Fitting a minibinder to a DUF952 protein

The surface that this minibinder covered, on a DUF952 domain-containing protein from Rhodohalobacter, consisted mostly of β-strands and their adjoining loops. Leucines and isoleucines lay there among acidic and basic side chains. All structures and changes in binding described here were computed, not measured.

The target sequence: MKSDLLFYVVSARKWPSLTIEGHFVPEELKEKGKISLVEPQQVNTYLNEHFSGRKNLFLLIIDITRMEKRPKKQDGHFILEHSIPVDAILDKIRLDSSKEGFFDIQIEQN

The starting binder, with 77 residues: EYVVEEEQYIEDREGRRRRAEIRIDRDGNKIQRLFDRDGRLVIEREIRERDKDEIREYPVFREVYERALRKYREYRQ

Here is the predicted structure of the unmutated complex.
Amino acid sequence: MKSDLLFYVVSARKWPSLTIEGHFVPEELKEKGKISLVEPQQVNTYLNEHFSGRKNLFLLIIDITRMEKRPKKQDGHFILEHSIPVDAILDKIRLDSSKEGFFDIQIEQN
Amino acid sequence: EYVVEEEQYIEDREGRRRRAEIRIDRDGNKIQRLFDRDGRLVIEREIRERDKDEIREYPVFREVYERALRKYREYRQ
Repeated sequence: MKSDLLFYVVSARKWPSLTIEGHFVPEELKEKGKISLVEPQQVNTYLNEHFSGRKNLFLLIIDITRMEKRPKKQDGHFILEHSIPVDAILDKIRLDSSKEGFFDIQIEQN
Repeated sequence: EYVVEEEQYIEDREGRRRRAEIRIDRDGNKIQRLFDRDGRLVIEREIRERDKDEIREYPVFREVYERALRKYREYRQ
């Protein structure tokens, strides 16, 4: 269904260098001109498909109502074509995969 | 089971409110919870010692986290 919270995953080591003048500018934006955000129910699948075995990641919690331009849904993901204002990031949560290399975080939508 | 339960409300640009909660049990284990605008729980996770600097970085959780810590210290006295 609709959610006003979306998620993005970034290396915690890279985070400080990607925040410029109050905006988060991920490498994806620089390379592809867009940022793909995931809905709460997609986060574990996304982590396990793209970040398996990884440690020291940040899961960014993004409030899309704090953005002038809202993301648009394309191909099952929400797409932004601009940087993310830091004021729209409600929290960043440090994540590590399990010893088996998997993620299973407690995210749900009632 | 929880000896501290603190909440804070976050307003979006349209005046809608989300609940952010911190819960602490008697042993000091801390849970962070964030709800969407319809009151549905979106994320729940344990706050580990390594997470304290990150949770303090964001005003939404910093205020409720610090308030919860103060209440827990009072419980322990």

Each design made a few swaps in the working design, meaning the best binder up to that point.

Design 1 combined I10F in the binder's first strand with F35Y in its third. I10 had only grazed target R66, and F35 target L5. Computed binding went up sharply, and this became the working design. F10 lay against target L90, Y35 had no lasting contact, and binder R13 gained a backbone hydrogen bond to target T65. Covering the nonpolar L90 may have helped, though neither swap was tested alone.

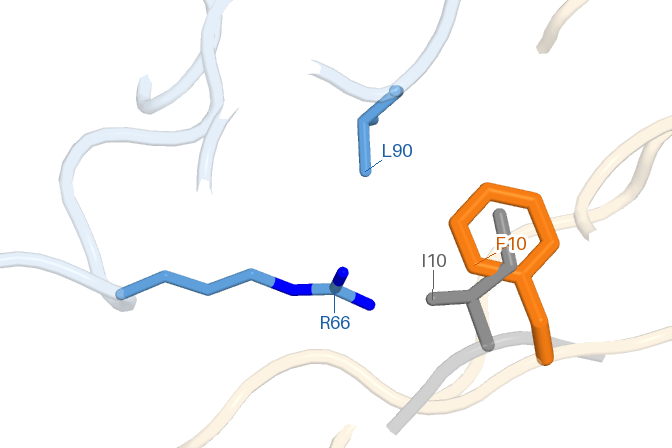
I10F beside target R66 and L90, with the old side chain in gray, the new one in orange and target residues in blue. The close-ups each come from a single predicted structure, whose polar contacts are dashed; the text goes by what most predictions agree on, which may be fewer bonds.

Design 2 made F10I, R37T and Y58F. F10 had touched target L90, R37 had formed a salt bridge with target D4, and Y58, in a loop, had covered target I89, L90, D91 and K92, hydrogen-bonding to K92. The set came out ahead in the prediction and became the working design. I10 now reached L90 too, so that contact needed no ring. T37 lost the salt bridge, and F58 kept the packing without the hydrogen bond. Exposed polar contacts compete with water and may have been worth little, but the contacts did not explain the gain.

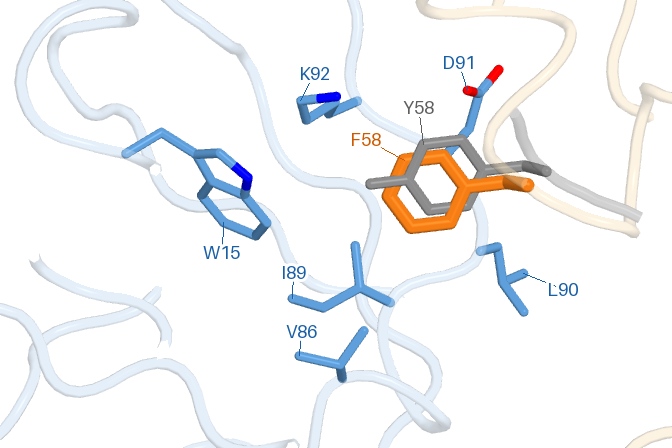
Y58F beside target W15 and I89 through K92.

Design 3 tried I10W, R16H and E57Y. I10 had rested on target L90, while R16 and E57 had formed salt bridges with target D4 and K92, respectively. The swaps were predicted to weaken binding greatly, so design 2 stayed. W10 still met L90 and Y57 found target W15, but both salt bridges vanished. Aromatic packing probably made a poor substitute for the paired charges.

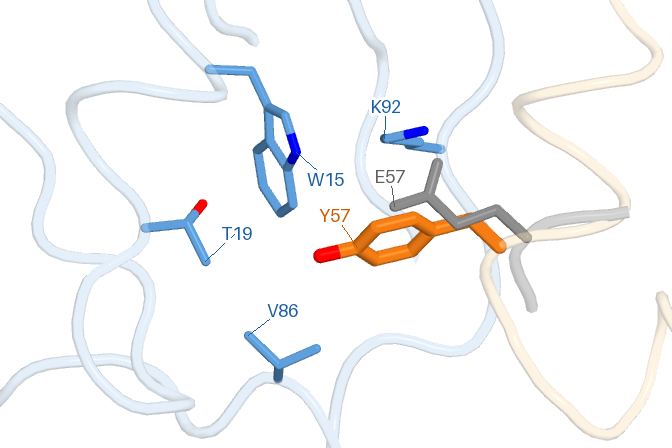
E57Y beside target W15, T19, V86 and K92.

Design 4 carried R18H, E54R and F58Y. R18, in the second strand, had lain on target L5 and paired with target D63. E54, in the helix, had touched the target's own F58 and paired with target R94, and binder F58 had covered target I89 through K92. The design fell far behind in the prediction, with no reliable bound arrangement. One plausible cause was that histidine, short and mostly neutral, could not supply arginine's reach and charge.

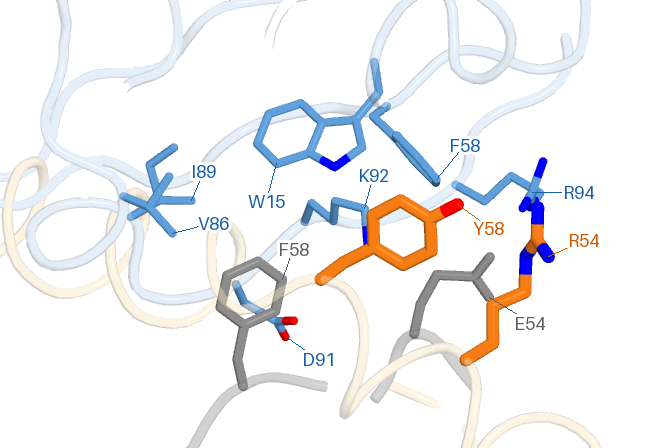
F58Y and E54R, overlaid on the working design's pose, near target F58, D91, K92 and R94.

Design 5 placed V42H and E44L in the fourth strand. V42 had touched target L5, and the backbones of V42 and E44 had hydrogen-bonded to those of target E108 and Q106. Computed binding dropped steeply, and the binder could not be placed with confidence. Side chains can influence backbone pairing, and a polar histidine beside L5 may have unsettled this strand.

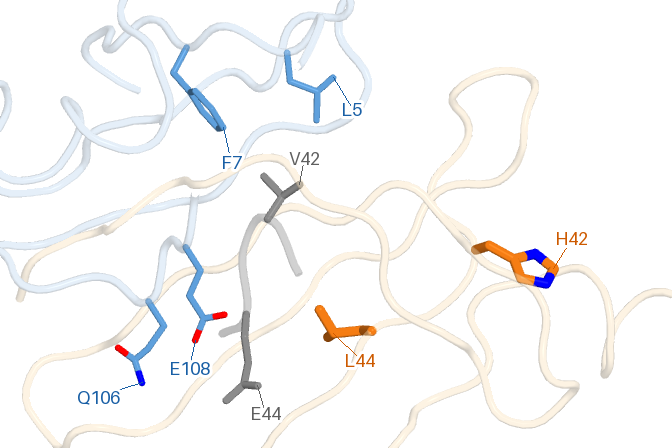
V42H and E44L, overlaid on the working design's pose, near target L5, F7, Q106 and E108.

Design 6 brought together D36Q, I43L and F58I. D36 had hydrogen-bonded to target S3, I43 had nestled against target I93 and I107, and F58 had spanned target I89 through K92. The combination was predicted to be very harmful. Q36 and L43 kept their partners, and Q36 added a hydrogen bond to target E108, but I58 reached only D91. Losing the broad, flat ring was the likeliest cost.

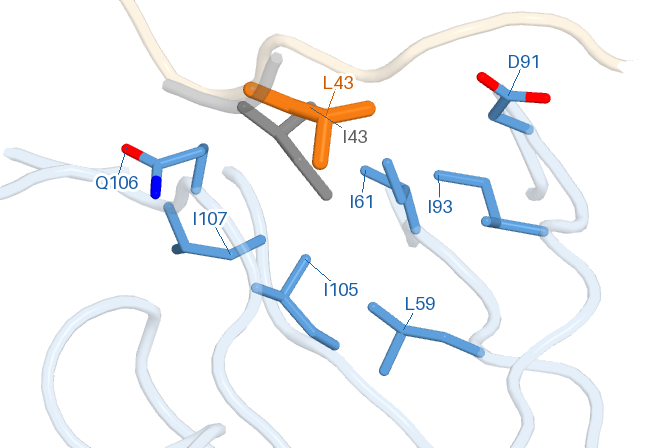
I43L among target I61, I93, I105 and I107.

Design 7 paired V42Y with E57D. V42 had sat against target L5, and E57 had bridged to target K92. It underperformed badly in silico and gave no trustworthy complex. Tyrosine may have been too bulky beside the paired strands, and the shorter aspartate may have struggled to reach the lysine.

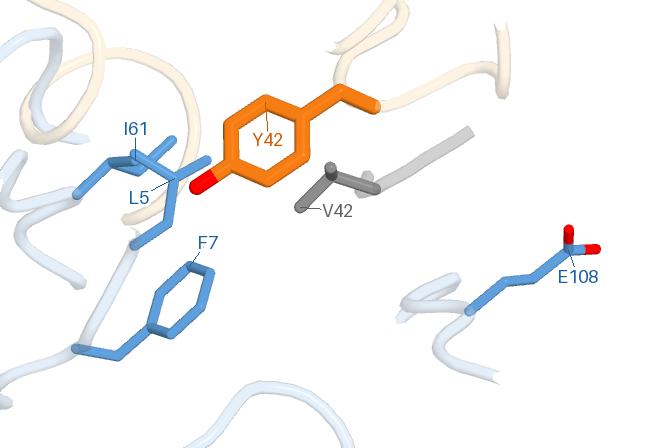
V42Y, overlaid on the working design's pose, near target L5, F7, I61 and E108.

Design 8 introduced D51L and F58K. D51 had merely brushed target R94, whereas F58 had lain along target I89 through K92. Predicted binding was far weaker, and the binder's position was uncertain. A flexible lysine would lose the ring's packing and bring positive charge near K92, either of which could have hurt.

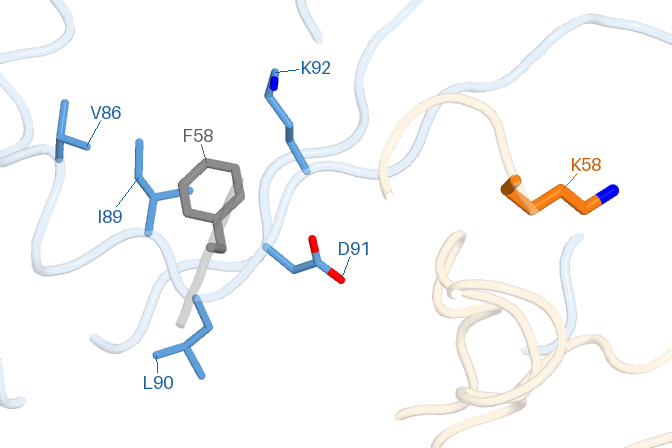
F58K, overlaid on the working design's pose, near target V86 and I89 through K92.

Design 9 made I10Y, R40N and F58Y. I10 had contacted target L90, R40 had skimmed target N110, and F58 had covered target I89 through K92. Computed binding went down by a large margin. Y10 and Y58 kept their packing and added hydrogen bonds to target R66 and K92, yet binder R13 lost its hold on target T65. Y10 may have displaced the loop carrying R13, at a cost the new bonds did not repay.

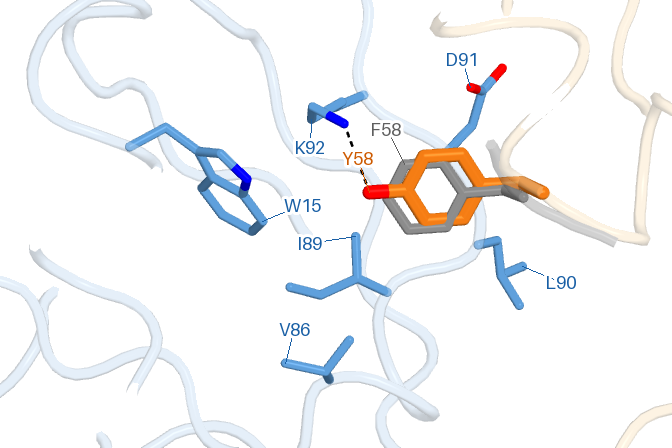
F58Y beside target W15 and I89 through K92.

Design 10, still built on design 2, tried R18Y, T37N and R40Y. R18 had engaged target L5 and D63, T37 had no stable partner, and R40 had hardly reached target N110. These swaps were predicted to be strongly harmful, and no dependable pose emerged. Suspicion fell mainly on R18Y, since tyrosine could not balance the charge of D63.

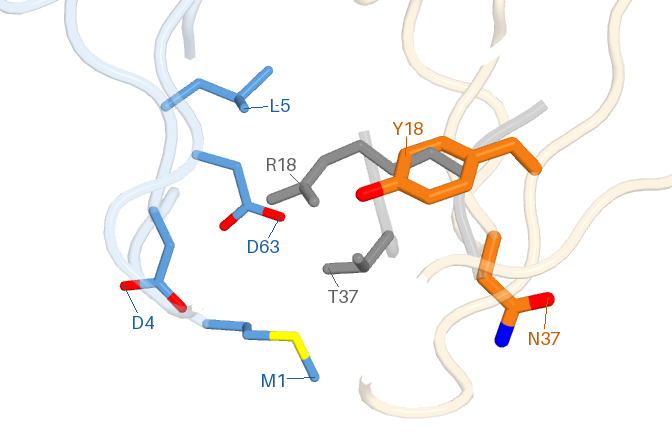
R18Y and T37N, overlaid on the working design's pose, near target M1, D4, L5 and D63.

Design 11 combined E44H, F58Y and V60N. E44 had paired through its backbone with target Q106, F58 had covered target I89 through K92, and V60 had leaned on L90. It came out far behind in the prediction, without a clear binding position. A polar asparagine next to leucine, or a disturbed fourth strand, could have been responsible.

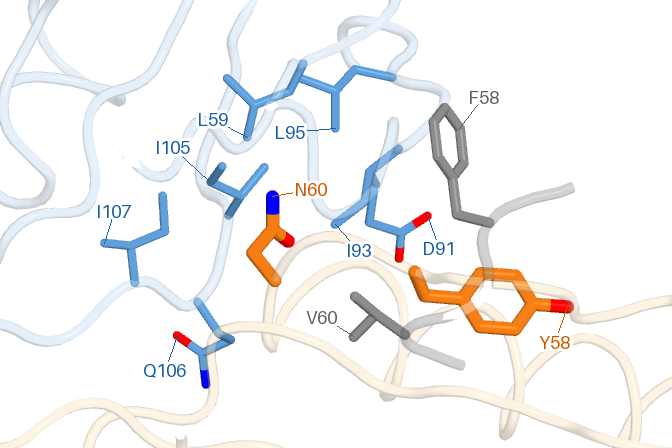
F58Y and V60N, overlaid on the working design's pose, with target D91, I93, Q106 and I107.

Design 12 put R13S and V60D into two loops. R13 had lain across target T65 and R66, with a backbone hydrogen bond to T65, and V60 had touched target L90. The pair was predicted to weaken binding severely, leaving no convincing complex. Serine probably offered too little surface, while aspartate would pay a penalty for shedding water beside a leucine.

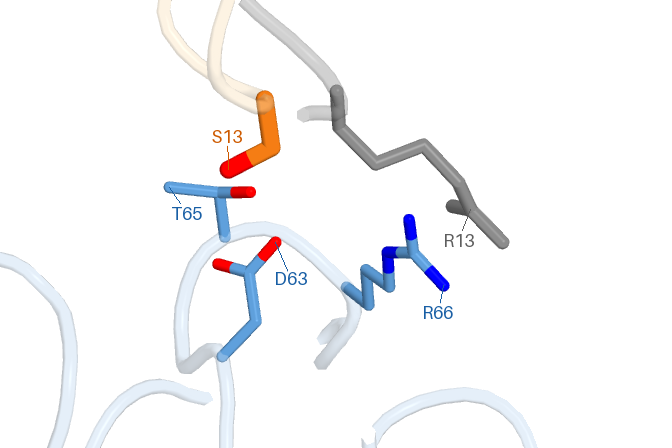
R13S, overlaid on the working design's pose, near target D63, T65 and R66.

Design 13 changed the fourth strand with I43V and R45I. Both old residues had touched target I93, and I43 had also met target I107. Computed binding fell heavily. V43 kept I107 but exchanged I93 for target F7, while I45 touched target I93 and I105. The smaller valine may have filled this nonpolar patch less well, although the contacts did not account for so large a drop.

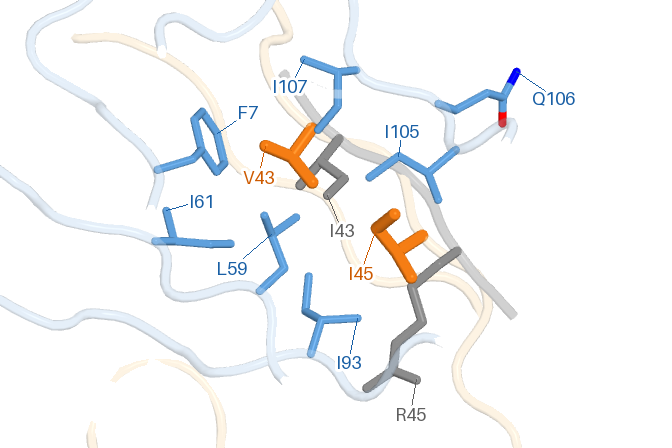
I43V and R45I among target F7, I93, I105 and I107.

Design 14 carried L41R, R50A and V60A. L41 had grazed target E108, R50 had lain on target R94 and paired with target D96, and V60 had met target L90. The design underperformed in silico. R41 gained packing and a backbone hydrogen bond with target Q109, and A60 still reached L90. However, A50 lost contact with the target, and binder R48 lost its hydrogen bond to the R94 backbone. Those losses apparently outweighed the gain.

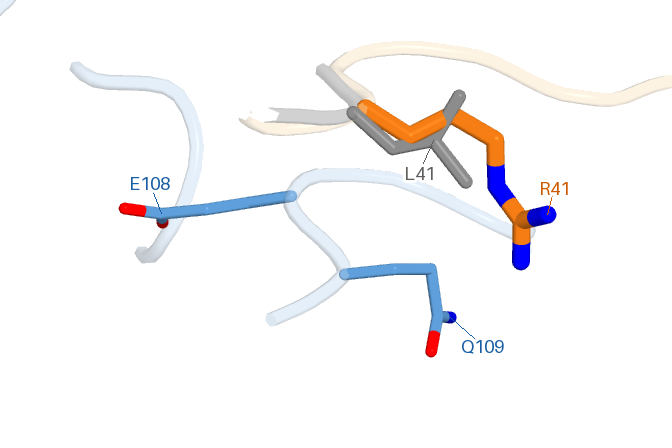
L41R beside target E108 and Q109.

Design 15 joined V42L to E54R and F58Y. V42 had touched target L5, E54 had engaged target F58 and R94, and binder F58 had covered target I89 through K92. The set was predicted to be harmless but no real improvement, so design 2 remained the working design. L42 kept L5 and the backbone pairing, and also reached target P40. R54 found a new salt bridge with target D91, and Y58 hydrogen-bonded to K92. Having both charges nearby probably let position 54 change partners. Since design 4 shared E54R and F58Y, the comparison pointed to R18H as its problem, unless V42L was compensating here.

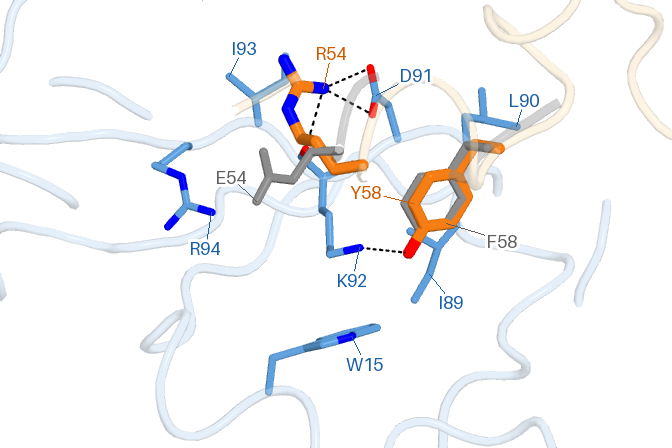
F58Y and E54R beside target I89 through R94.

Design 16 made E11N and L41P. E11 had formed a backbone hydrogen bond with target R66, and L41 had only skirted target E108. In the prediction it came out a long way behind. Both contacts persisted, though binder R13 lost its hydrogen bond to target T65. The contacts explained little, but proline may have constrained the loop leading into the fourth strand.

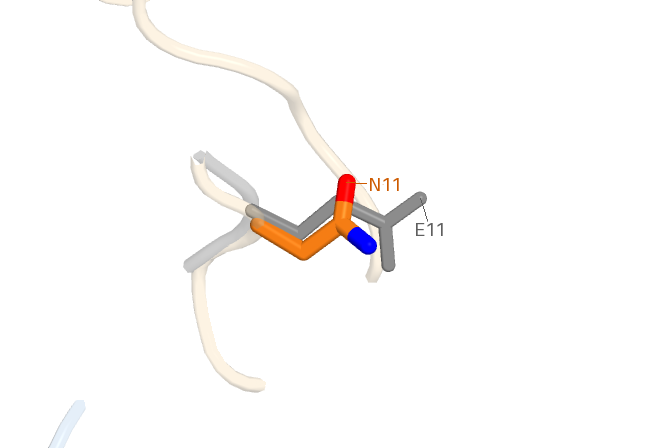
E11N, with no target residue near enough to be drawn.

Design 17 replaced two arginines through R18D and R50S. R18 had formed a salt bridge with target D63, and R50 with target D96. Computed binding plunged, and no credible bound structure was obtained. Neither new residue could form those bridges, and D18 would probably be repelled by target D4 and D63.

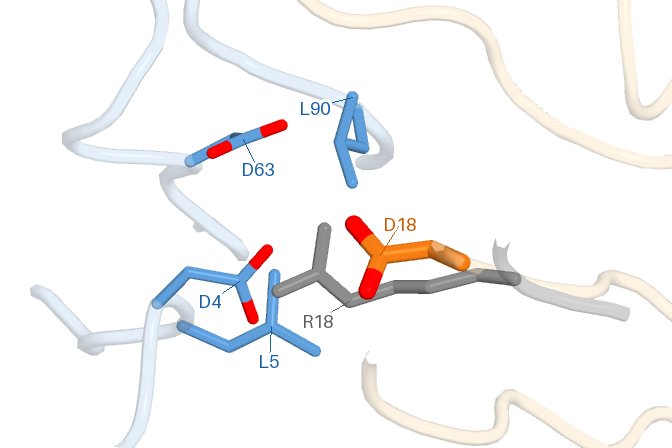
R18D near target D4, L5, D63 and L90.

Design 18 tried R40Y, R45F and F58M. R40 had brushed target N110, R45 had rested on target I93, and F58 had spanned target I89 through K92. The swaps were predicted to be highly harmful, and the binder's placement was unresolved. Flexible methionine may have been a poor stand-in for the ring, though either new aromatic residue could have contributed.

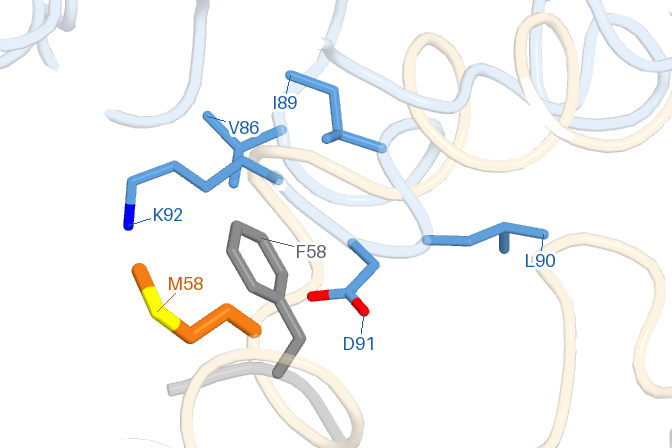
F58M, overlaid on the working design's pose, near target V86 and I89 through K92.

The best overall was design 2, far ahead of the start in predicted binding. Because position 10 had returned to isoleucine, its net swaps were F35Y, R37T and Y58F. Neither Y35 nor T37 held a steady target contact, so part of the gain may have come indirectly, through the binder's shape or seating.

Its sequence: EYVVEEEQYIEDREGRRRRAEIRIDRDGNKIQRLYDTDGRLVIEREIRERDKDEIREFPVFREVYERALRKYREYRQ

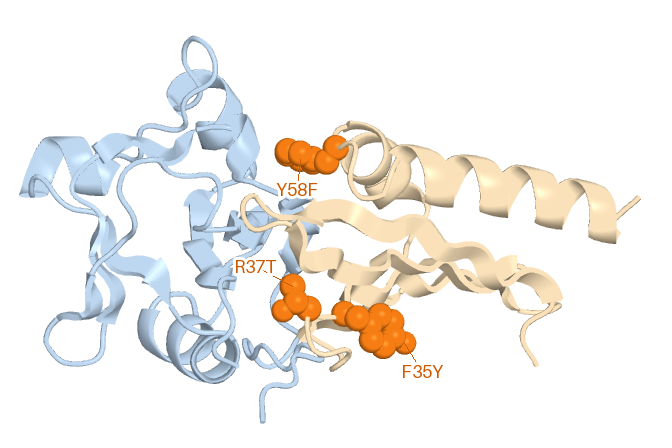
The final complex, with the target in pale blue, the binder in pale orange and side chains that differ from the start as orange spheres.

Swaps always came in groups, so the preferences of single positions remained inferences. The predictions favored a binder whose fourth strand paired with the backbone of target Q106 and E108, with valine or leucine at binder position 42 against target L5 and isoleucine at 43 against target I93 and I107. Over target I89 through K92 they favored an aromatic ring at binder position 58, with phenylalanine in the best design and tyrosine tolerated in some settings. Nonpolar residues at binder positions 10 and 60 covered target L90.

Around this core, the predictions favored keeping binder R13 on target T65 and R66, along with salt bridges from binder R16, R18, R50 and E57 to target D4, D63, D96 and K92, respectively. The case was strongest for R18, whereas binder position 54 could apparently take either charge. They disfavored designs that replaced R18, removed the ring at 58, or put histidine or tyrosine at 42, tryptophan or tyrosine at 10, a polar residue at 60 or proline at 41.